Target: DUF3786 domain-containing protein, from unclassified Theionarchaea.

Target sequence: MASELWTWERCGTHILSLKNRLGFADTICFLKYCINDNGTVHDKLNETQASDHETLYWMLTHYAQGKETPLTGELVPFDKLPGGYAFFGAFRHLTIDPLVDAFGERIEDFERCCLYFHGTKCSFGDISFQVHALPLIPLTIVLWEKTGSFFYDKSASNYLPTEDLAHLGELLSLRLREVQRVIL

Starting minibinder: MKKETIEKALEEAGLEDVEIDFNSEDVLSLFFYARMFLVQVETGDKNPELGKEVFIKKVKEYLEKNK

Predicted starting complex, target first:
């Protein structure tokens, strides 16, 4: 789909306003991405320019409208987010099931991939990590050999609607599996 | 985001002659519901009718807002 809504001309002021706000430093970097001042996106994992930035632009634009809210410490699965119950099966298929397939019998790989994104080890399941997919939105992934769980902090809904949180979760799932393919 | 995803979801839901402005900001939300509905149909989810009902509701909201 070609869209003129999510261009640097439209989004750039909002995205650049994130410098030194909402957990970002002088640079707008998260996961493998760094957004340059001219809107180009550097891919740190592949050491190249990312070519499809539309999703990043609209997610960062929405995030930039947020107000800083403390983490609650309450872990919430996707189906307990507003409206998420109708699509939990699809969410699991797009996020957690591929992680289980890639890492369920390779938990040391999961740990290395989460650490690449500066994740923090948790004490759940066979292995679990918290990764800040955006600076103030940690995602918690818990794996066993043949199943897994994916949680948000309850504060996540204060930053992004459930639709965007689903995309963010899928993005993390994809990037973790990409780290496995590229580095390991 | 693919135009084909929304078009396929409309067909799967039995909705005909729905006009979508793919330059509307509201399409982003509609794309989410279309995609999630289709994934549940393709994977044999236990509650495909609930996802279908939610998608149809979102299409109706889109049409009302964008008259």

All structures here are computed, and every statement about binding rests on a prediction of the interface rather than a measurement.

## Variant 1: M36Y

The mutation M36Y, in the binder's second helix, was predicted to improve binding. Methionine had packed against target F87, A90 and F91. Tyrosine kept those contacts, reached target L94, A166 and E170, and hydrogen-bonded to E170. Binder F32 also settled against target F78 and F87. The ring probably filled this hydrophobic patch more completely while placing its hydroxyl at the acidic edge. This variant became the baseline.

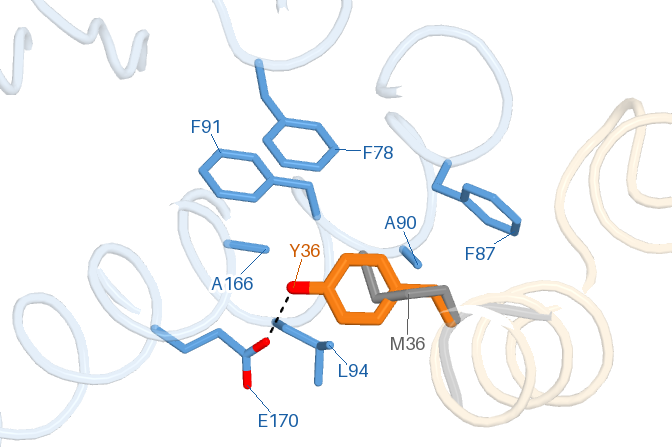
M36Y among target F87, F91, L94 and E170, with the old side chain in gray, the new one in orange and target residues in blue. In every panel, a dashed line is a polar contact in that particular model; the description keeps to bonds found in a majority of the models.

## Variant 2: Y33F

Y33F, in the same helix, left predicted binding about level with the baseline. Both rings rested on target F87. Phenylalanine also met target E163, while binder F32 lost touch with target F78 and F87. The hydroxyl appeared dispensable, but removing it brought no advantage, and Y33 stayed.

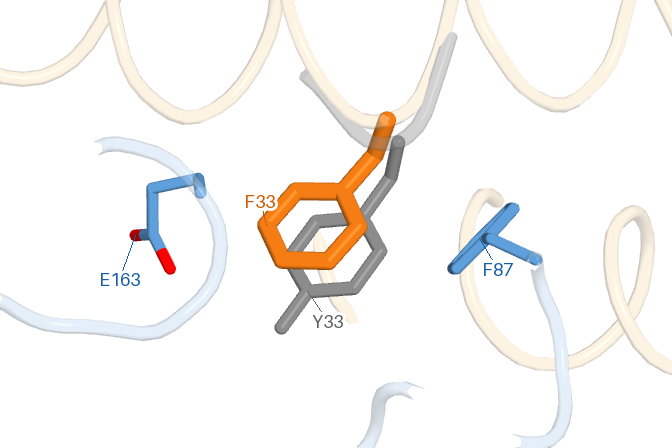
Y33F beside target F87 and E163.

## Variant 3: G51W

G51W, in the binder's third helix, was expected to hurt binding severely. Glycine had only grazed A86 and F87 in a target loop. With tryptophan, the binder could not be placed reliably, so its new contacts were unknown. There may have been too little room for an indole between helix and loop. The mutation was dropped.

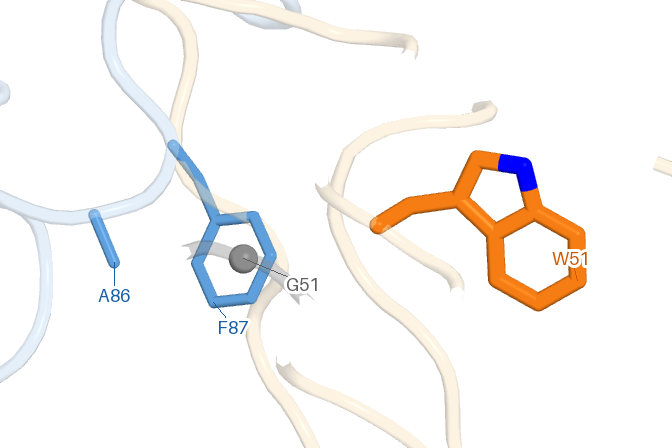
G51W near target A86 and F87, with the variant laid onto the earlier design's pose.

## Variant 4: Q40F

With Q40F, in the second helix, the design underperformed in silico by a wide margin. Glutamine had lain against target F87, G89 and A90 and hydrogen-bonded to the backbone of A86, G89 and A90. Phenylalanine covered much the same surface without those bonds, and binder F32 came away from target F78 and F87. A new backbone hydrogen bond from binder M1 to target E54 did not compensate. A broad, rigid ring was perhaps a poor fit so close to the target's main chain. The baseline was unchanged.

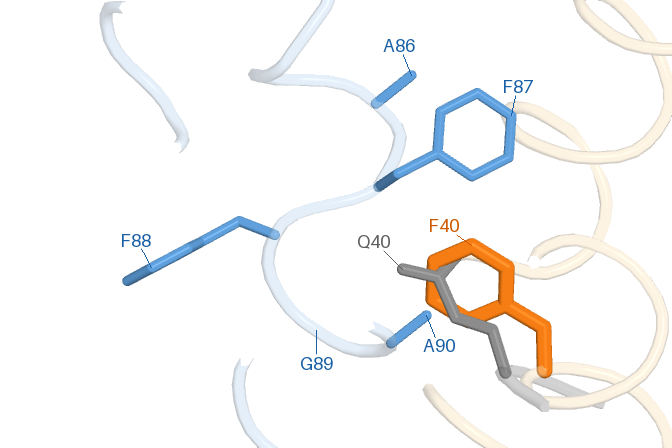
Q40F against target A86, F87, G89 and A90.

## Variant 5: L50I

L50I, in the third helix, made no appreciable difference to expected affinity. Leucine had contacted target Y85 and A86, whereas isoleucine reached only A86. Binder F32 again lost target F78 and F87, suggesting that these contacts could lapse at little cost. L50 was retained.

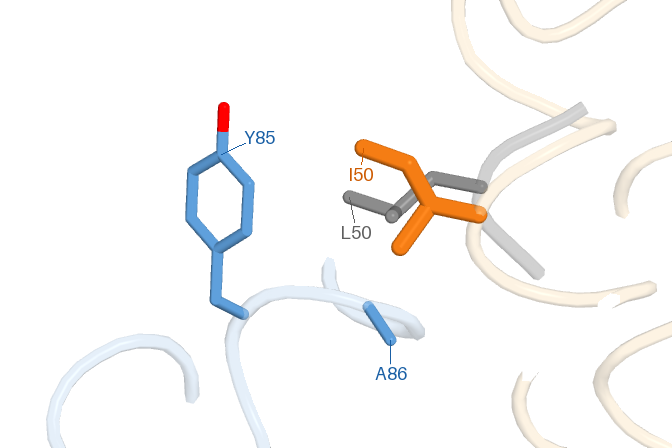
L50I next to target Y85 and A86.

## Variant 6: N23W, Y33I, R35N, F37L

Together, N23W, Y33I, R35N and F37L were predicted to impair binding greatly. Loop position 23 still only brushed the target's N-terminal segment. In the second helix, I33 still rested on target F87, and L37 skimmed it as phenylalanine had. The clearest loss was the salt bridge from R35 to target E170, since the shorter, neutral asparagine merely grazed target L94. Binder F32 also shifted from target F78, F87 and A166 toward W58 and H167. The missing bridge was a plausible cause, though no mutation was isolated, and none was kept.

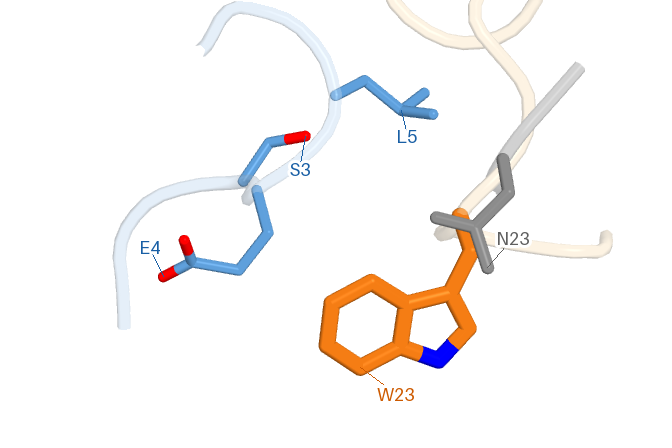
N23W near target S3, E4 and L5.

## Variant 7: Q40L, N47K, G51A, E53K

The combination of Q40L, N47K, G51A and E53K outperformed the baseline in silico. L40 gave up glutamine's backbone hydrogen bonds but still packed on target F87, G89 and A90, so those bonds were not essential here. A51 turned glycine's glancing contact into packing against target F87, which binder F32 no longer touched. Neither loop position 47 nor third-helix position 53 had a steady target contact before or after. Modest nonpolar side chains may have suited the surface around F87, and alanine generally favors helices, but the gain could only be assigned to the set. It became the new baseline.

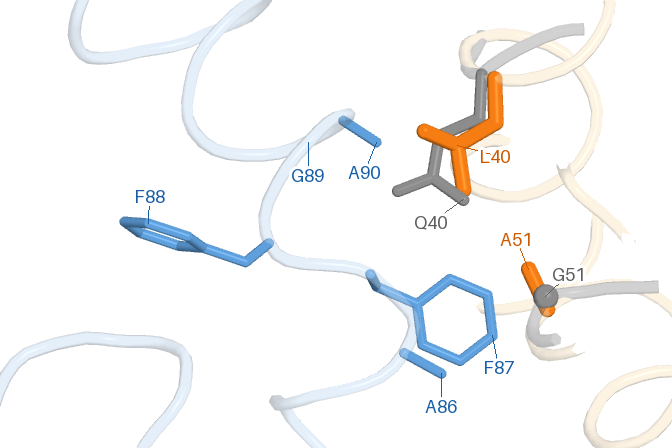
Q40L and G51A around target A86, F87, G89 and A90.

## Variant 8: L28Q

L28Q, in the second helix, was expected neither to help nor to hurt. Leucine had lain against target W6 and W58, and glutamine kept only W58. Elsewhere, binder K2 formed a salt bridge with target E54, and binder F32 lost target F78. The position seemed to tolerate a polar side chain, but L28 remained.

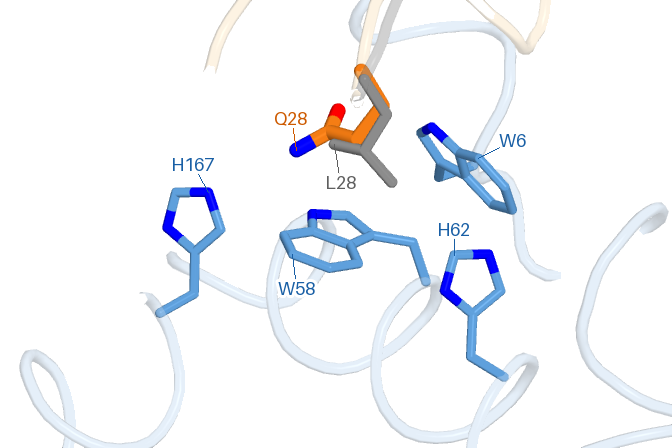
L28Q near target W6 and W58.

## Variant 9: N23S

Predicted affinity held steady with N23S. Asparagine and serine alike barely reached target L5, so this binder loop position probably contributed little. Binder F32 lost target F78 without evident cost. The mutation was not adopted.

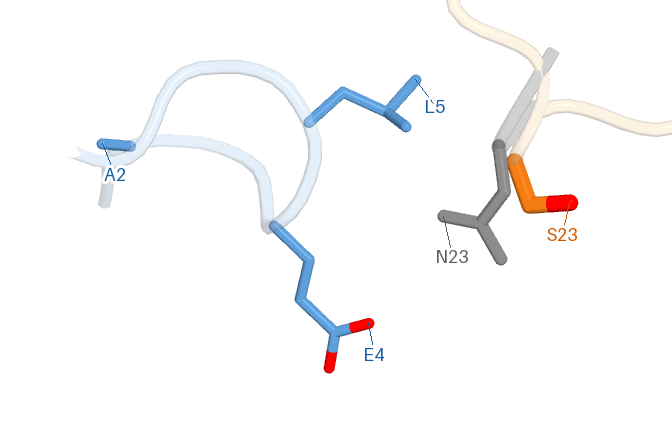
N23S near target A2, E4 and L5.

## Variant 10: L28K, L40Y, K47N, N66E

A variant carrying L28K, L40Y, K47N and N66E was expected to reduce affinity. K28 still packed on target W6 and W58 and added a salt bridge to target D164. Y40 kept leucine's packing and restored hydrogen bonds to the backbone of target A86, G89 and A90. Positions 47 and 66, the latter near the binder's C-terminus, had no lasting target contact either way, and binder F32 lost target F78. These contacts did not explain the decline. An aromatic ring at 40 was a suspect, given Q40F, but the other mutations could have contributed. The baseline stood.

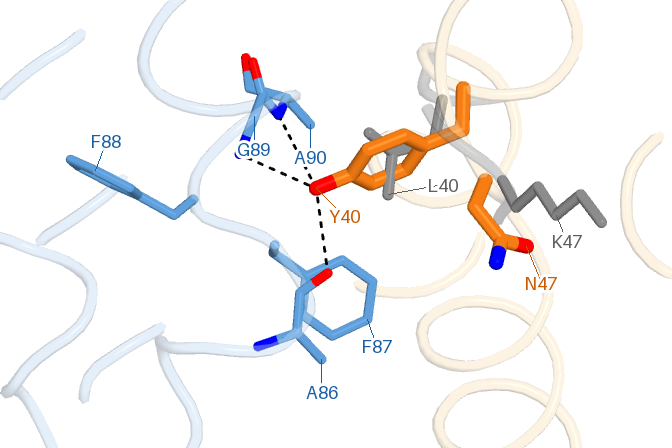
L40Y and K47N, with target A86, F87, G89 and A90.

## Variant 11: F31W

F31W, in the second helix, performed on a par with the baseline in silico. Phenylalanine had contacted target M1, and tryptophan leaned on target W58 instead, while binder K2 gained a salt bridge to target E54. Exchanging one hydrophobic partner for another appeared to be an even trade, and F31 stayed.

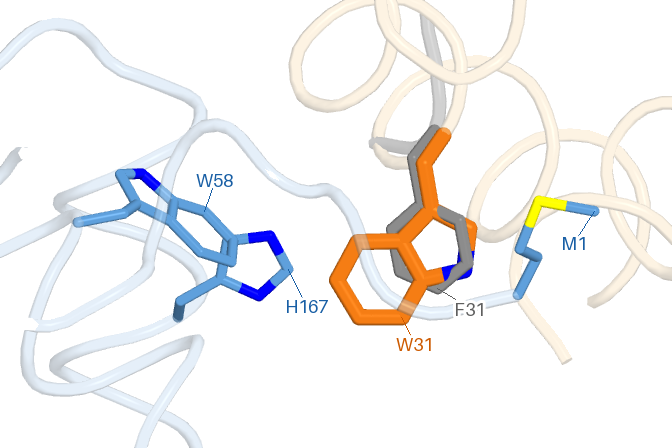
F31W with target M1, W58 and H167.

## Variant 12: N23E

For N23E, the prediction was essentially unchanged binding. Glutamate skimmed target S3 and E4 as well as L5, which asparagine had grazed, but formed no firm interaction. As with serine, the loop position seemed too peripheral to matter much. N23 was kept.

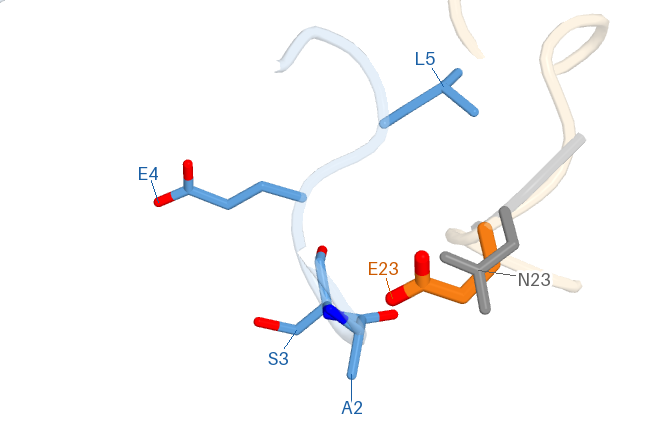
N23E near target S3, E4 and L5.

## Variant 13: P48V

P48V, at the start of the third helix, was expected to enhance affinity. Neither proline nor valine made steady contact with the target, so direct contacts offered no explanation. Releasing proline's backbone constraint may have let the neighboring loop and helix sit more favorably. The variant became the baseline.

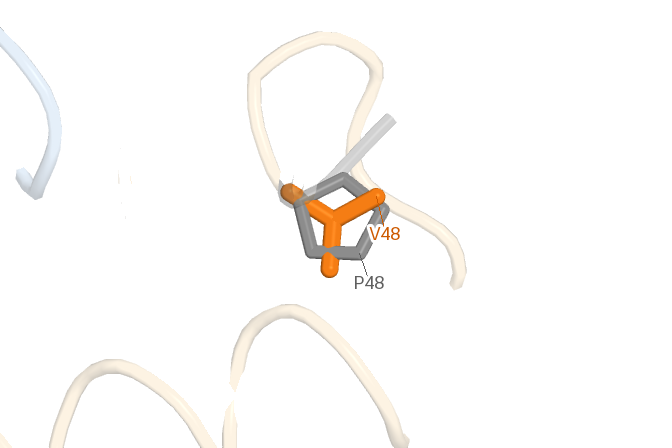
P48V, with no target residue close enough to be drawn.

## Variant 14: F22L, S24Y, T43N, A51M

With F22L, S24Y, T43N and A51M combined, the design underperformed heavily in silico. Loop positions 22 and 24 had hardly engaged the target; now L22 made a backbone hydrogen bond to target S3, and Y24 packed on target L5 and R10. N43 met target H93 as threonine had, and M51 added target A86 to alanine's contact with F87. Binder E25 gained a hydrogen bond to target H62, and binder F32 regained target F87. However, binder F32 and Y36 both lost target F78, and binder M1 lost target W58. Bulk at 51 may have displaced the binder, consistent with G51W, although this variant did not isolate it. All the mutations were discarded.

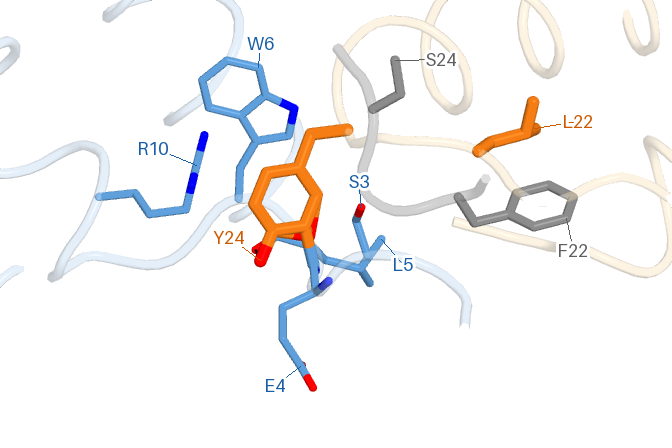
S24Y and F22L near target S3, L5 and R10.

## Variant 15: L28M

L28M was predicted to leave binding much as it was. Methionine packed on target W6 and W58 just as leucine had, a conservative hydrophobic exchange, while binder M1 lost target W58. The baseline kept L28.

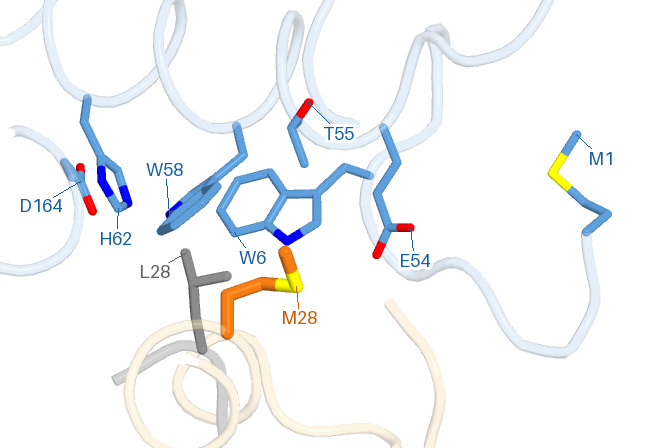
L28M beside target W6 and W58.

## The final design

Final sequence: MKKETIEKALEEAGLEDVEIDFNSEDVLSLFFYARYFLVLVETGDKKVELAKKVFIKKVKEYLEKNK

Variant 13 was the best overall, carrying M36Y, Q40L, N47K, P48V, G51A and E53K. It was predicted to bind far better than the starting design, with a confidently modelled interface. In this model, binder K47 hydrogen-bonded to target Y85 and packed on Y85 and A86, contacts that had not been steady when the lysine was introduced.

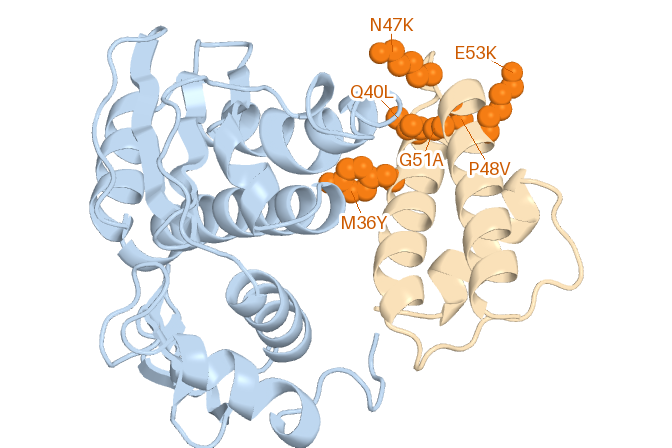
The final complex, with the target in pale blue, the binder in pale orange and side chains that differ from the start as orange spheres.

## What the predictions favored

The predictions favored a binder helix laid across the target's hydrophobic patch at F78, F87, A90, F91 and L94. Tyrosine at binder position 36 was the best-supported choice, combining packing with a hydrogen bond to target E170. Binder F32 and V39 supplied nonpolar contact around it, and either tyrosine or phenylalanine served at 33. Binder R35 and S29 paired with target E170 and E163 respectively, though neither was tested alone.

Near the target's Y85–F87 loop, the preferred designs had leucine at binder position 40, a small residue at 51 and an aliphatic one at 50, with K47 and V54 completing the contact. Valine was favored over proline at 48. Binder positions 23, 28 and 31 tolerated the single mutations tried, without gain.

The predictions argued against aromatic rings at binder position 40, large side chains at 51 and, less certainly, giving up the salt bridge at 35. Added contacts alone did not reliably signal better predicted binding.